Minibinder variants against a Bacteroidota response regulator

The site on this target, a response regulator from Bacteroidota, poses a mixed chemical problem. A helix exposes methionine, aliphatic and aromatic side chains, with a pair of aspartates at one end and a lysine toward the other. A binder has to cover the oily surface while accommodating charged groups that are costly to take out of water.

Target sequence, possibly a single domain of the protein: MEKINTICLIDDDMIFRYLTQTIITKTHLVKDIDAFSNGLDAINFLKAVSVNDGKLPDIILLDLFMPIMDGWGFLKEYEKLQPKLSKKIPIYIVTSSIDPADIQKSKAINLVIDFIVKPMTKETFLQIMHSHTTNKFH

Starting binder, 70 residues: MKRKARNIITNPDGTQHIEDVIYDLEIFNKIIKLLKEVRDNPEVDHDIVHKVESYENGKFLGEIVLGKPQ

Co-folded model of the target and the binder:
Amino acid sequence: MEKINTICLIDDDMIFRYLTQTIITKTHLVKDIDAFSNGLDAINFLKAVSVNDGKLPDIILLDLFMPIMDGWGFLKEYEKLQPKLSKKIPIYIVTSSIDPADIQKSKAINLVIDFIVKPMTKETFLQIMHSHTTNKFH
Amino acid sequence: MKRKARNIITNPDGTQHIEDVIYDLEIFNKIIKLLKEVRDNPEVDHDIVHKVESYENGKFLGEIVLGKPQ
């Protein structure tokens, strides 16, 4: 399983952020994690590094329920930003919501690869990495 | 069916951040299992102490501590 440079983790819950970062770090498959507690800070970061492939994340892990700018707000702003980015970044929704409406809404967004229910486990993260390194979303 | 987790982060300089989050019990039990796995991992970062207190209807049920006090 190949290593990647950066994951962008967007989640306002400190326990989930801590657990997810720790799980990812202990796999040794990711060099760096850029963590944000709301969608606005995350989108501003992506704008700031938009043309720098080396600083753009390889994967975004996005929570839906956040203060200031929620995950849906982030996705709306990201759609406007995506054409300006130097690469396409797969987005995984990682959230505590099991609402079928949220699941269906996320499937309508081409940039969203999958919908994962928290908490993130090592097994689930390894599945994300396997899918990413094989590029098998054909 | 609900459980309150009180997060207490103590930084190396002694400052604290306290945040309460309410979880469904099933999710809370998964969180506690994962926190214990992290606590027991010998590669735990000692720069921060993270204590998670659990409550049911205001009643303290227990705690888990990650990292070591400075």

All structures and effects on binding described here are computed, and none is measured in a laboratory.

The starting binder faces the site with its helix and several strands. It serves as the reference until a variant outranks it, and each variant is made from the reference of the moment. Changes always refer to binder residues.

Variant 1. E19F puts an aromatic ring on the second strand, replacing a glutamate that lies against target M14. The predicted direction for binding is sharply downward. The binder has no reliable placement on the target, so no contacts can be assigned to F19. A ring beside methionine is chemically reasonable, which suggests that the glutamate supplies something beyond nonpolar contact.

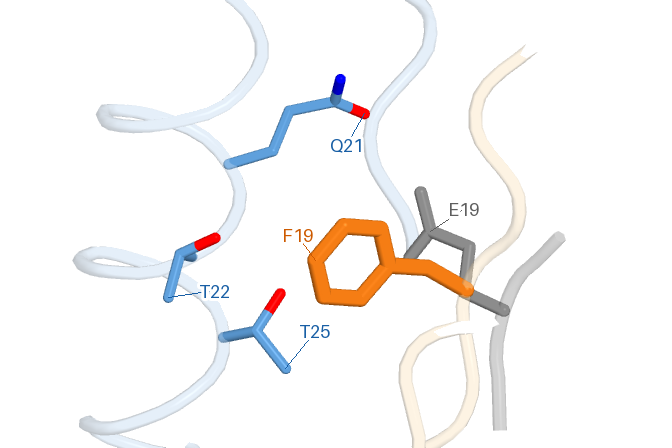
E19F near target Q21, T22 and T25, with the old binder overlaid on the new pose, the old side chain gray, the new one orange and target residues blue. The close-ups each come from a single predicted structure, whose polar contacts are dashed; the text counts only contacts that most of the models share.

Variant 2. L66F enlarges a fourth-strand leucine that touches target Y18. Against the reference, it is predicted to lose heavily on binding. The modelled complex is too uncertain to show whether the rings meet. One possibility is that rigid phenylalanine does not fit the space that leucine occupies.

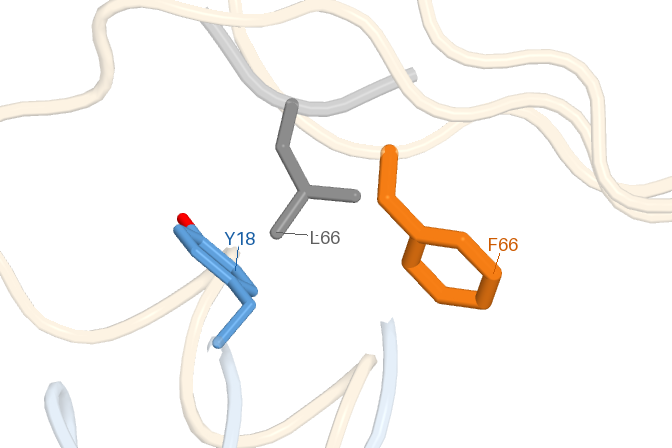
L66F beside target Y18.

Variant 3. Y23R/L35Y alters the second strand and the helix. Binder Y23 hydrogen-bonds to target D13 and rests against D13, I15 and F16, while binder L35 meets target L19. When binding is examined, the computed result is a loss relative to the reference. Neither new side chain can be located with confidence, and this pair alone cannot apportion the cost.

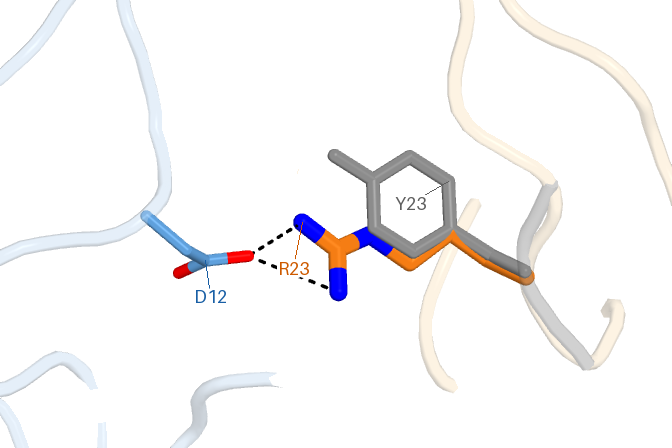
Y23R near target D12, with the old binder overlaid on the new pose.

Variant 4. L66P replaces the leucine next to target Y18 with proline. The calculations indicate that it is roughly neutral toward complex formation, and it is not carried forward. P66 makes no lasting target contact. Binder H50 now reaches target I15 and Y18, while binder Y23 loses I15. The leucine's contact thus seems dispensable, perhaps because H50 compensates, and the trouble with L66F more likely lies in added bulk.

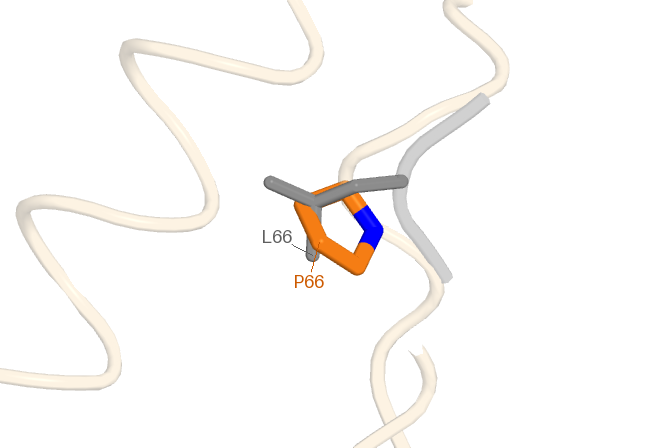
L66P, with the old binder overlaid on the new pose and no target residue near enough to draw.

Variant 5. Y23R alone removes the tyrosine that engages target D13, I15 and F16. Given this change, the variant is expected to fall far short of the reference in binding. No dependable arrangement emerges. Arginine could in principle pair with aspartate, but apparently cannot stand in for a ring tipped with a hydroxyl. The milder loss in variant 3 hints that L35Y offsets some damage, although both structures are uncertain.

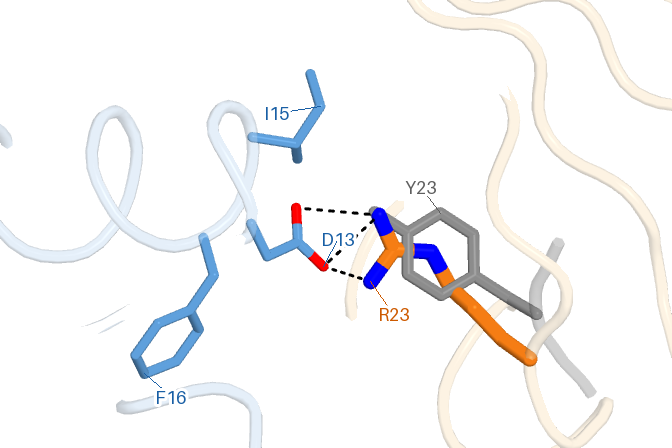
Y23R with target D13, I15 and F16.

Variant 6. E19L/V38I replaces the glutamate beside target M14 and enlarges a helix valine that touches target Y18 and T22. If these changes were made, binding would be expected to suffer severely. The model settles on no trustworthy complex. A second loss with a nonpolar residue at position 19 casts suspicion on E19L, but V38I is not tested separately.

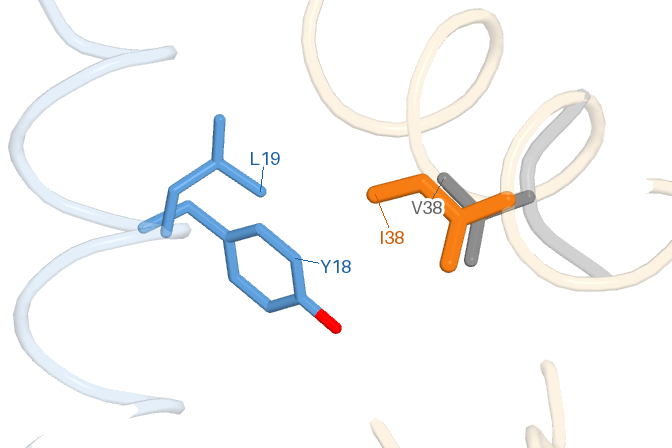
V38I near target Y18 and L19, with the old binder overlaid on the new pose.

Variant 7. E19V/Y23I puts branched aliphatic residues on the second strand, where the glutamate meets target M14 and the tyrosine meets target D13, I15 and F16. Predicted binding moves steeply downward. The binder's position is again unresolved. Both new residues generally suit strands, so the loss of polar groups or of the ring's shape is a likelier cause than poor backbone preference.

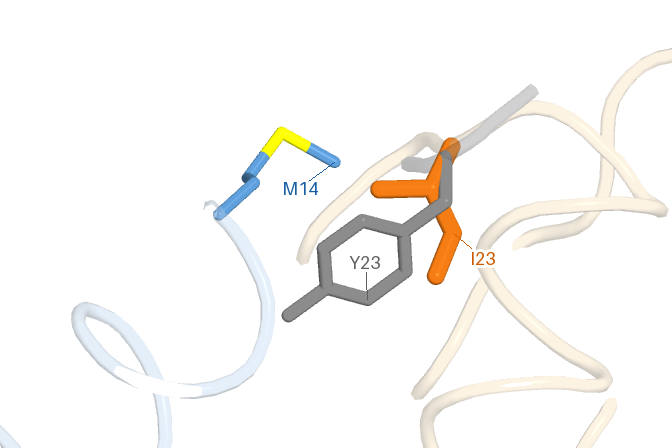
Y23I near target M14, with the old binder overlaid on the new pose.

Variant 8. V21R replaces a second-strand valine that only grazes target D13. Against the reference, it wins on predicted binding by a wide margin and becomes the new reference. R21 lies along target D12 and D13, forming a salt bridge with D12 and a hydrogen bond to its backbone. Binder E19 gains a hydrogen bond to the backbone of target M14, despite sitting near the like-charged D13. Binder H50 picks up target Y18, and binder E43 loses its salt bridge to target K26. Arginine probably helps by carrying positive charge to an acidic loop that valine can scarcely reach.

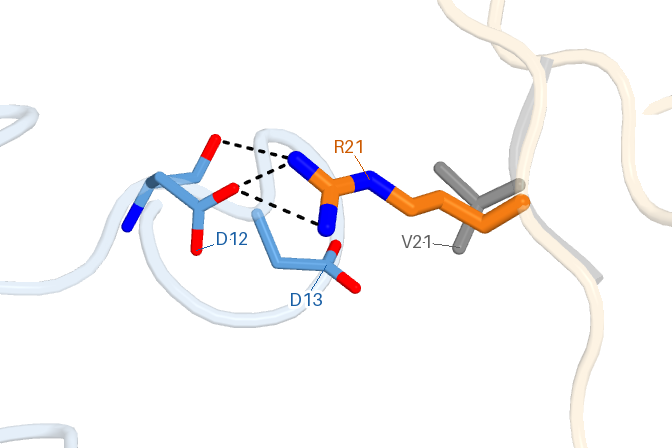
V21R with target D12 and D13.

Variant 9. H17K/N41D changes a second-strand histidine resting on target M14 and a loop asparagine with no persistent target contact. The computed result for binding is a gain over the reference, and both changes are carried forward with V21R. K17 only brushes M14, D41 forms a salt bridge with target K26, and binder L34 gains contact with target I23. The new charge pair is a plausible explanation, but neither change is isolated.

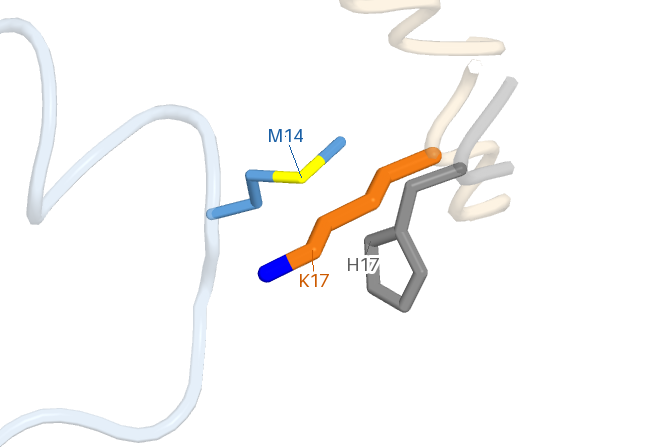
H17K beside target M14.

Variant 10. V52R/L66V changes a third-strand valine touching target I15 and shortens the leucine beside target Y18. The calculations indicate that the pair disfavors complex formation. R52 finds no stable partner on the target, and V66 hardly reaches Y18. Target I15 gains binder L35 and H50 as neighbors but loses binder N7. Since L66P gives up the Y18 contact at no clear cost, V52R is the likelier culprit, though this remains an inference.

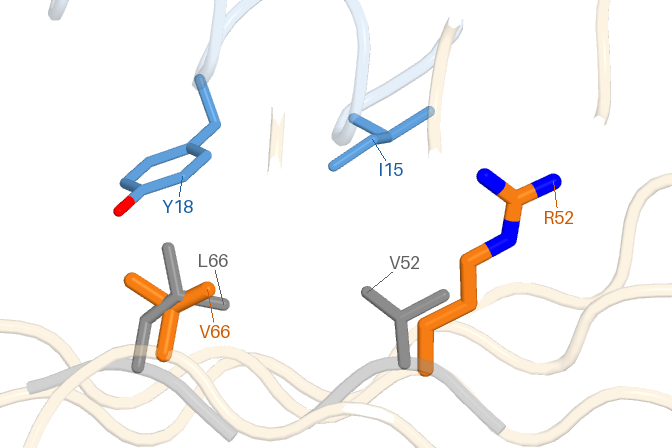
L66V and V52R with target I15 and Y18.

Variant 11. E19K/L34D reverses the charge of the glutamate bonded to the target M14 backbone, and puts an acid in place of a helix leucine touching target L19, I23 and P119. The variant is expected to bind far less well than the reference. K19 still touches M14 but lacks the hydrogen bond, and D34 keeps only L19. Binder R21 also loses its packing and backbone hydrogen bond with target D12. Any relief of repulsion near target D13 seems outweighed by the disturbed polar contacts, by a carboxylate against nonpolar surface, or by both.

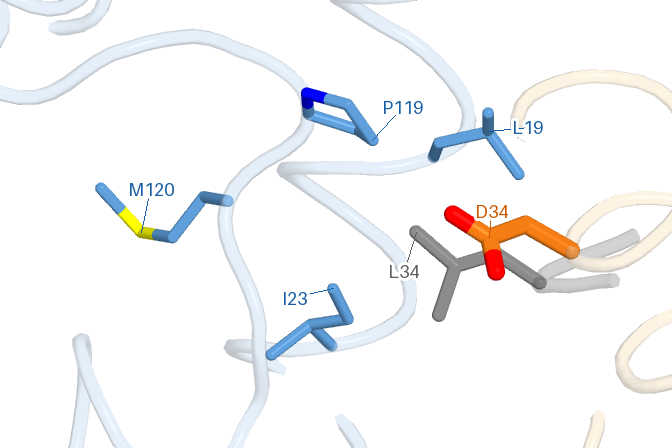
L34D with target L19, I23, P119 and M120.

Variant 12. E19R/R21F replaces that same glutamate at target M14, along with the arginine that in this reference forms salt bridges to target D12 and D13. With these changes, modelled binding is badly compromised. R19 retains only packing against M14, and F21 only packing against D13. On the helix, binder L34 loses target I23 and binder L35 loses target Y18. An arginine two positions along the strand does not recover the salt bridges, suggesting that the placement of the charge matters.

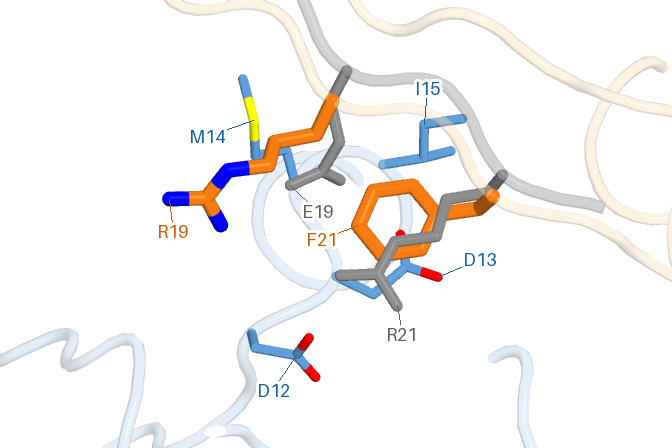
R21F and E19R with target D12, D13, M14 and I15.

Variant 13. Y23F/K30S removes the hydroxyl that bonds to target D13 and shortens a helix lysine lying on target P119. The predicted direction for binding is strongly downward. F23 keeps target I15 and F16 but loses D13 altogether, whereas S30 still touches P119. The missing hydroxyl is the most visible difference, although a cost from K30S cannot be excluded.

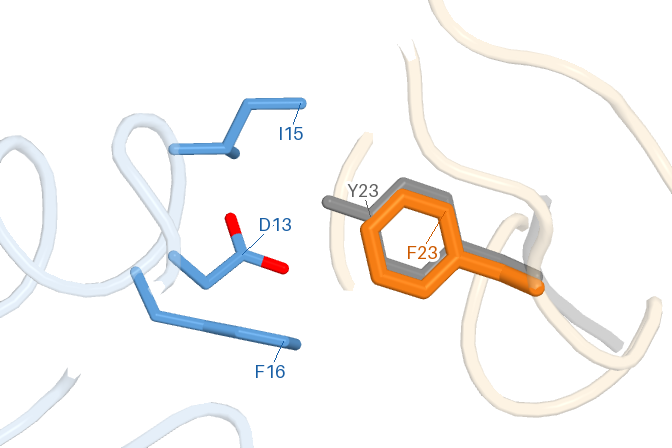
Y23F with target D13, I15 and F16.

Variant 14. I9D/Y23F pairs the same hydroxyl removal near target D13 with a change to a first-strand isoleucine on target M14. Against the reference, it is predicted to lose a great deal of binding. D9 stays in contact with M14, F23 again lets go of D13, and binder L34 loses target I23. Two large losses sharing Y23F strengthen the case for the hydrogen bond, but aspartate beside methionine may carry its own penalty.

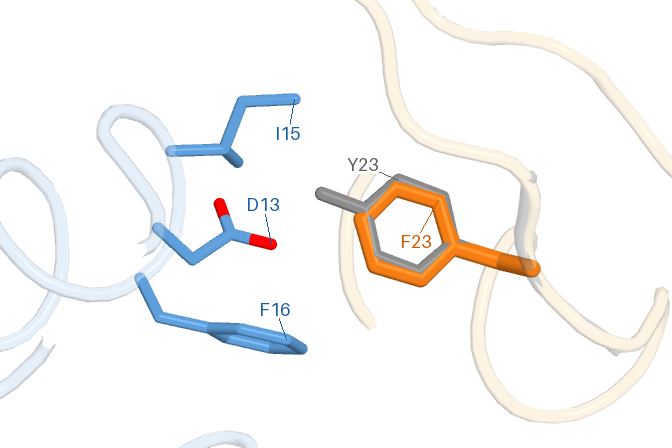
Y23F in this variant, beside target D13, I15 and F16.

Variant 15. L34F enlarges the helix leucine that sits among target L19, I23 and P119. For binding, the modelled result is a loss relative to the reference. F34 keeps L19 and P119 but trades I23 for target T121. Because the residue remains nonpolar, the cost probably reflects shape, with branched leucine fitting this spot better than a flat ring.

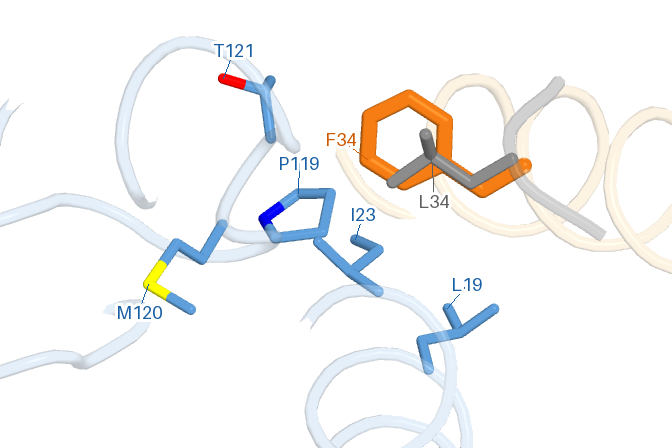
L34F with target L19, I23, P119, M120 and T121.

Variant 16. R21H/Y23K replaces the arginine paired with target D12 and D13 and the tyrosine spanning target D13, I15 and F16. The calculations indicate that this strongly disfavors complex formation. H21 merely touches D13, while K23 forms a salt bridge to D13 and keeps F16 but not I15. Binder E19 is no longer close to D13, and binder L34 loses target I23. The new charge pair apparently cannot repay what the arginine and tyrosine provide.

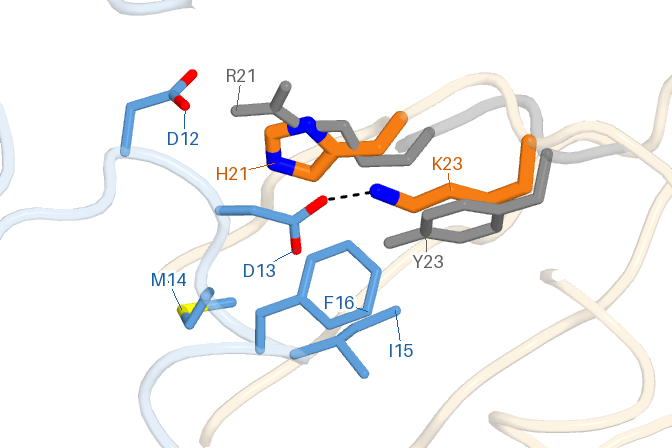
Y23K and R21H with target D12, D13, M14, I15 and F16.

Variant 17. R21T puts a short polar residue in place of the arginine that reaches target D12 and D13. Given this change, the variant is expected to fall short of the reference in binding. T21 makes only glancing contact with D13, the salt bridges and backbone hydrogen bond disappear, and binder L34 loses target I23. This single change supports the reading that position 21 benefits from length and positive charge.

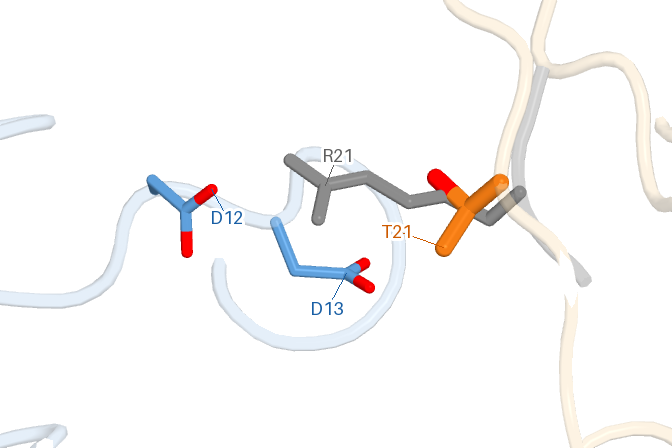
R21T with target D12 and D13.

Variant 18. V38F/H50V changes the helix valine on target Y18 and T22 and the third-strand histidine on target Y18. If both changes were made, binding would be expected to improve greatly, and the variant becomes the reference. F38 spans target Y18, L19, T22 and I23, while V50 keeps Y18. Binder I27 gains target F16 and binder I31 gains target L19, although binder L34 gives up I23. Fuller nonpolar coverage of the target helix is the likely reason, but the contributions of the two changes cannot be separated.

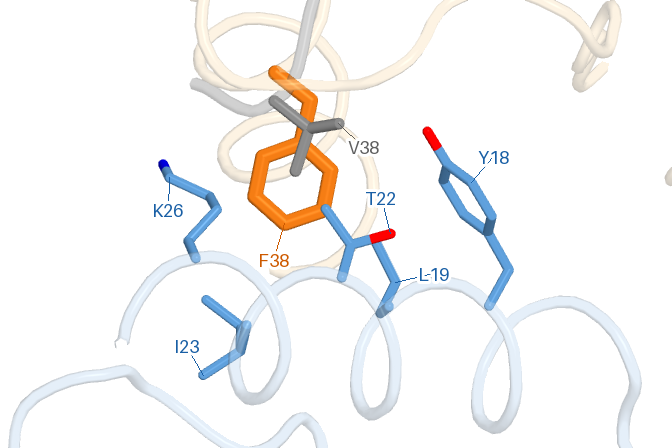
V38F with target Y18, L19, T22, I23 and K26.

The best design overall is variant 18, which carries H17K/V21R/V38F/N41D/H50V. It ranks far above the start in predicted binding, and its interface is modelled with confidence.

Final sequence: MKRKARNIITNPDGTQKIEDRIYDLEIFNKIIKLLKEFRDDPEVDHDIVVKVESYENGKFLGEIVLGKPQ

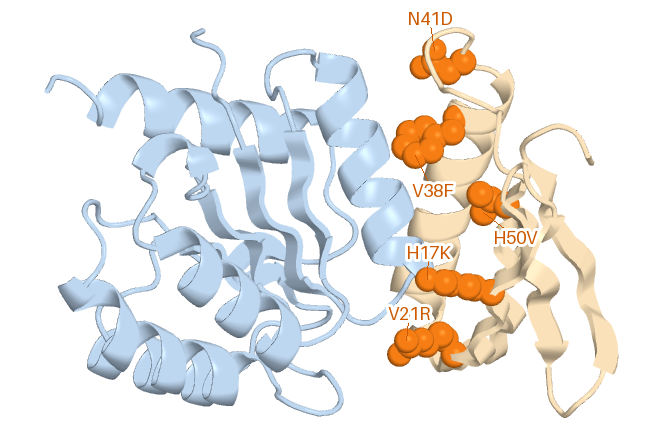
The whole final complex, with the target pale blue, the binder pale orange and side chains that differ from the start as orange spheres.

At the acidic end of the site, the predictions favor a strand with precisely placed polar groups. Binder R21 pairs with target D12 and D13, binder Y23 hydrogen-bonds to D13 while covering target F16, and binder E19 bonds to the backbone of target M14. Every variant that replaces one of these residues ranks lower, although many carry a second change.

Along the target helix, the predictions favor fitted nonpolar side chains. Binder I27, I31, L34, L35 and F38 together cover target F16, Y18, L19, T22 and I23. From the strands, binder I9, V52 and V50 meet target M14, I15 and Y18, respectively. At the far end, binder D41 offers an acid to target K26. The support for F38 with V50, and for D41 with K17, applies to each as a pair.

The predictions argue against nonpolar or positive replacements for E19, shorter or uncharged residues at 21, and removal of the Y23 hydroxyl. They also disfavor phenylalanine at 34 or 66 and, on the evidence of paired changes, aspartate at 34 or arginine at 52. Extra bulk and charge appear useful only where the target offers room or a partner within reach.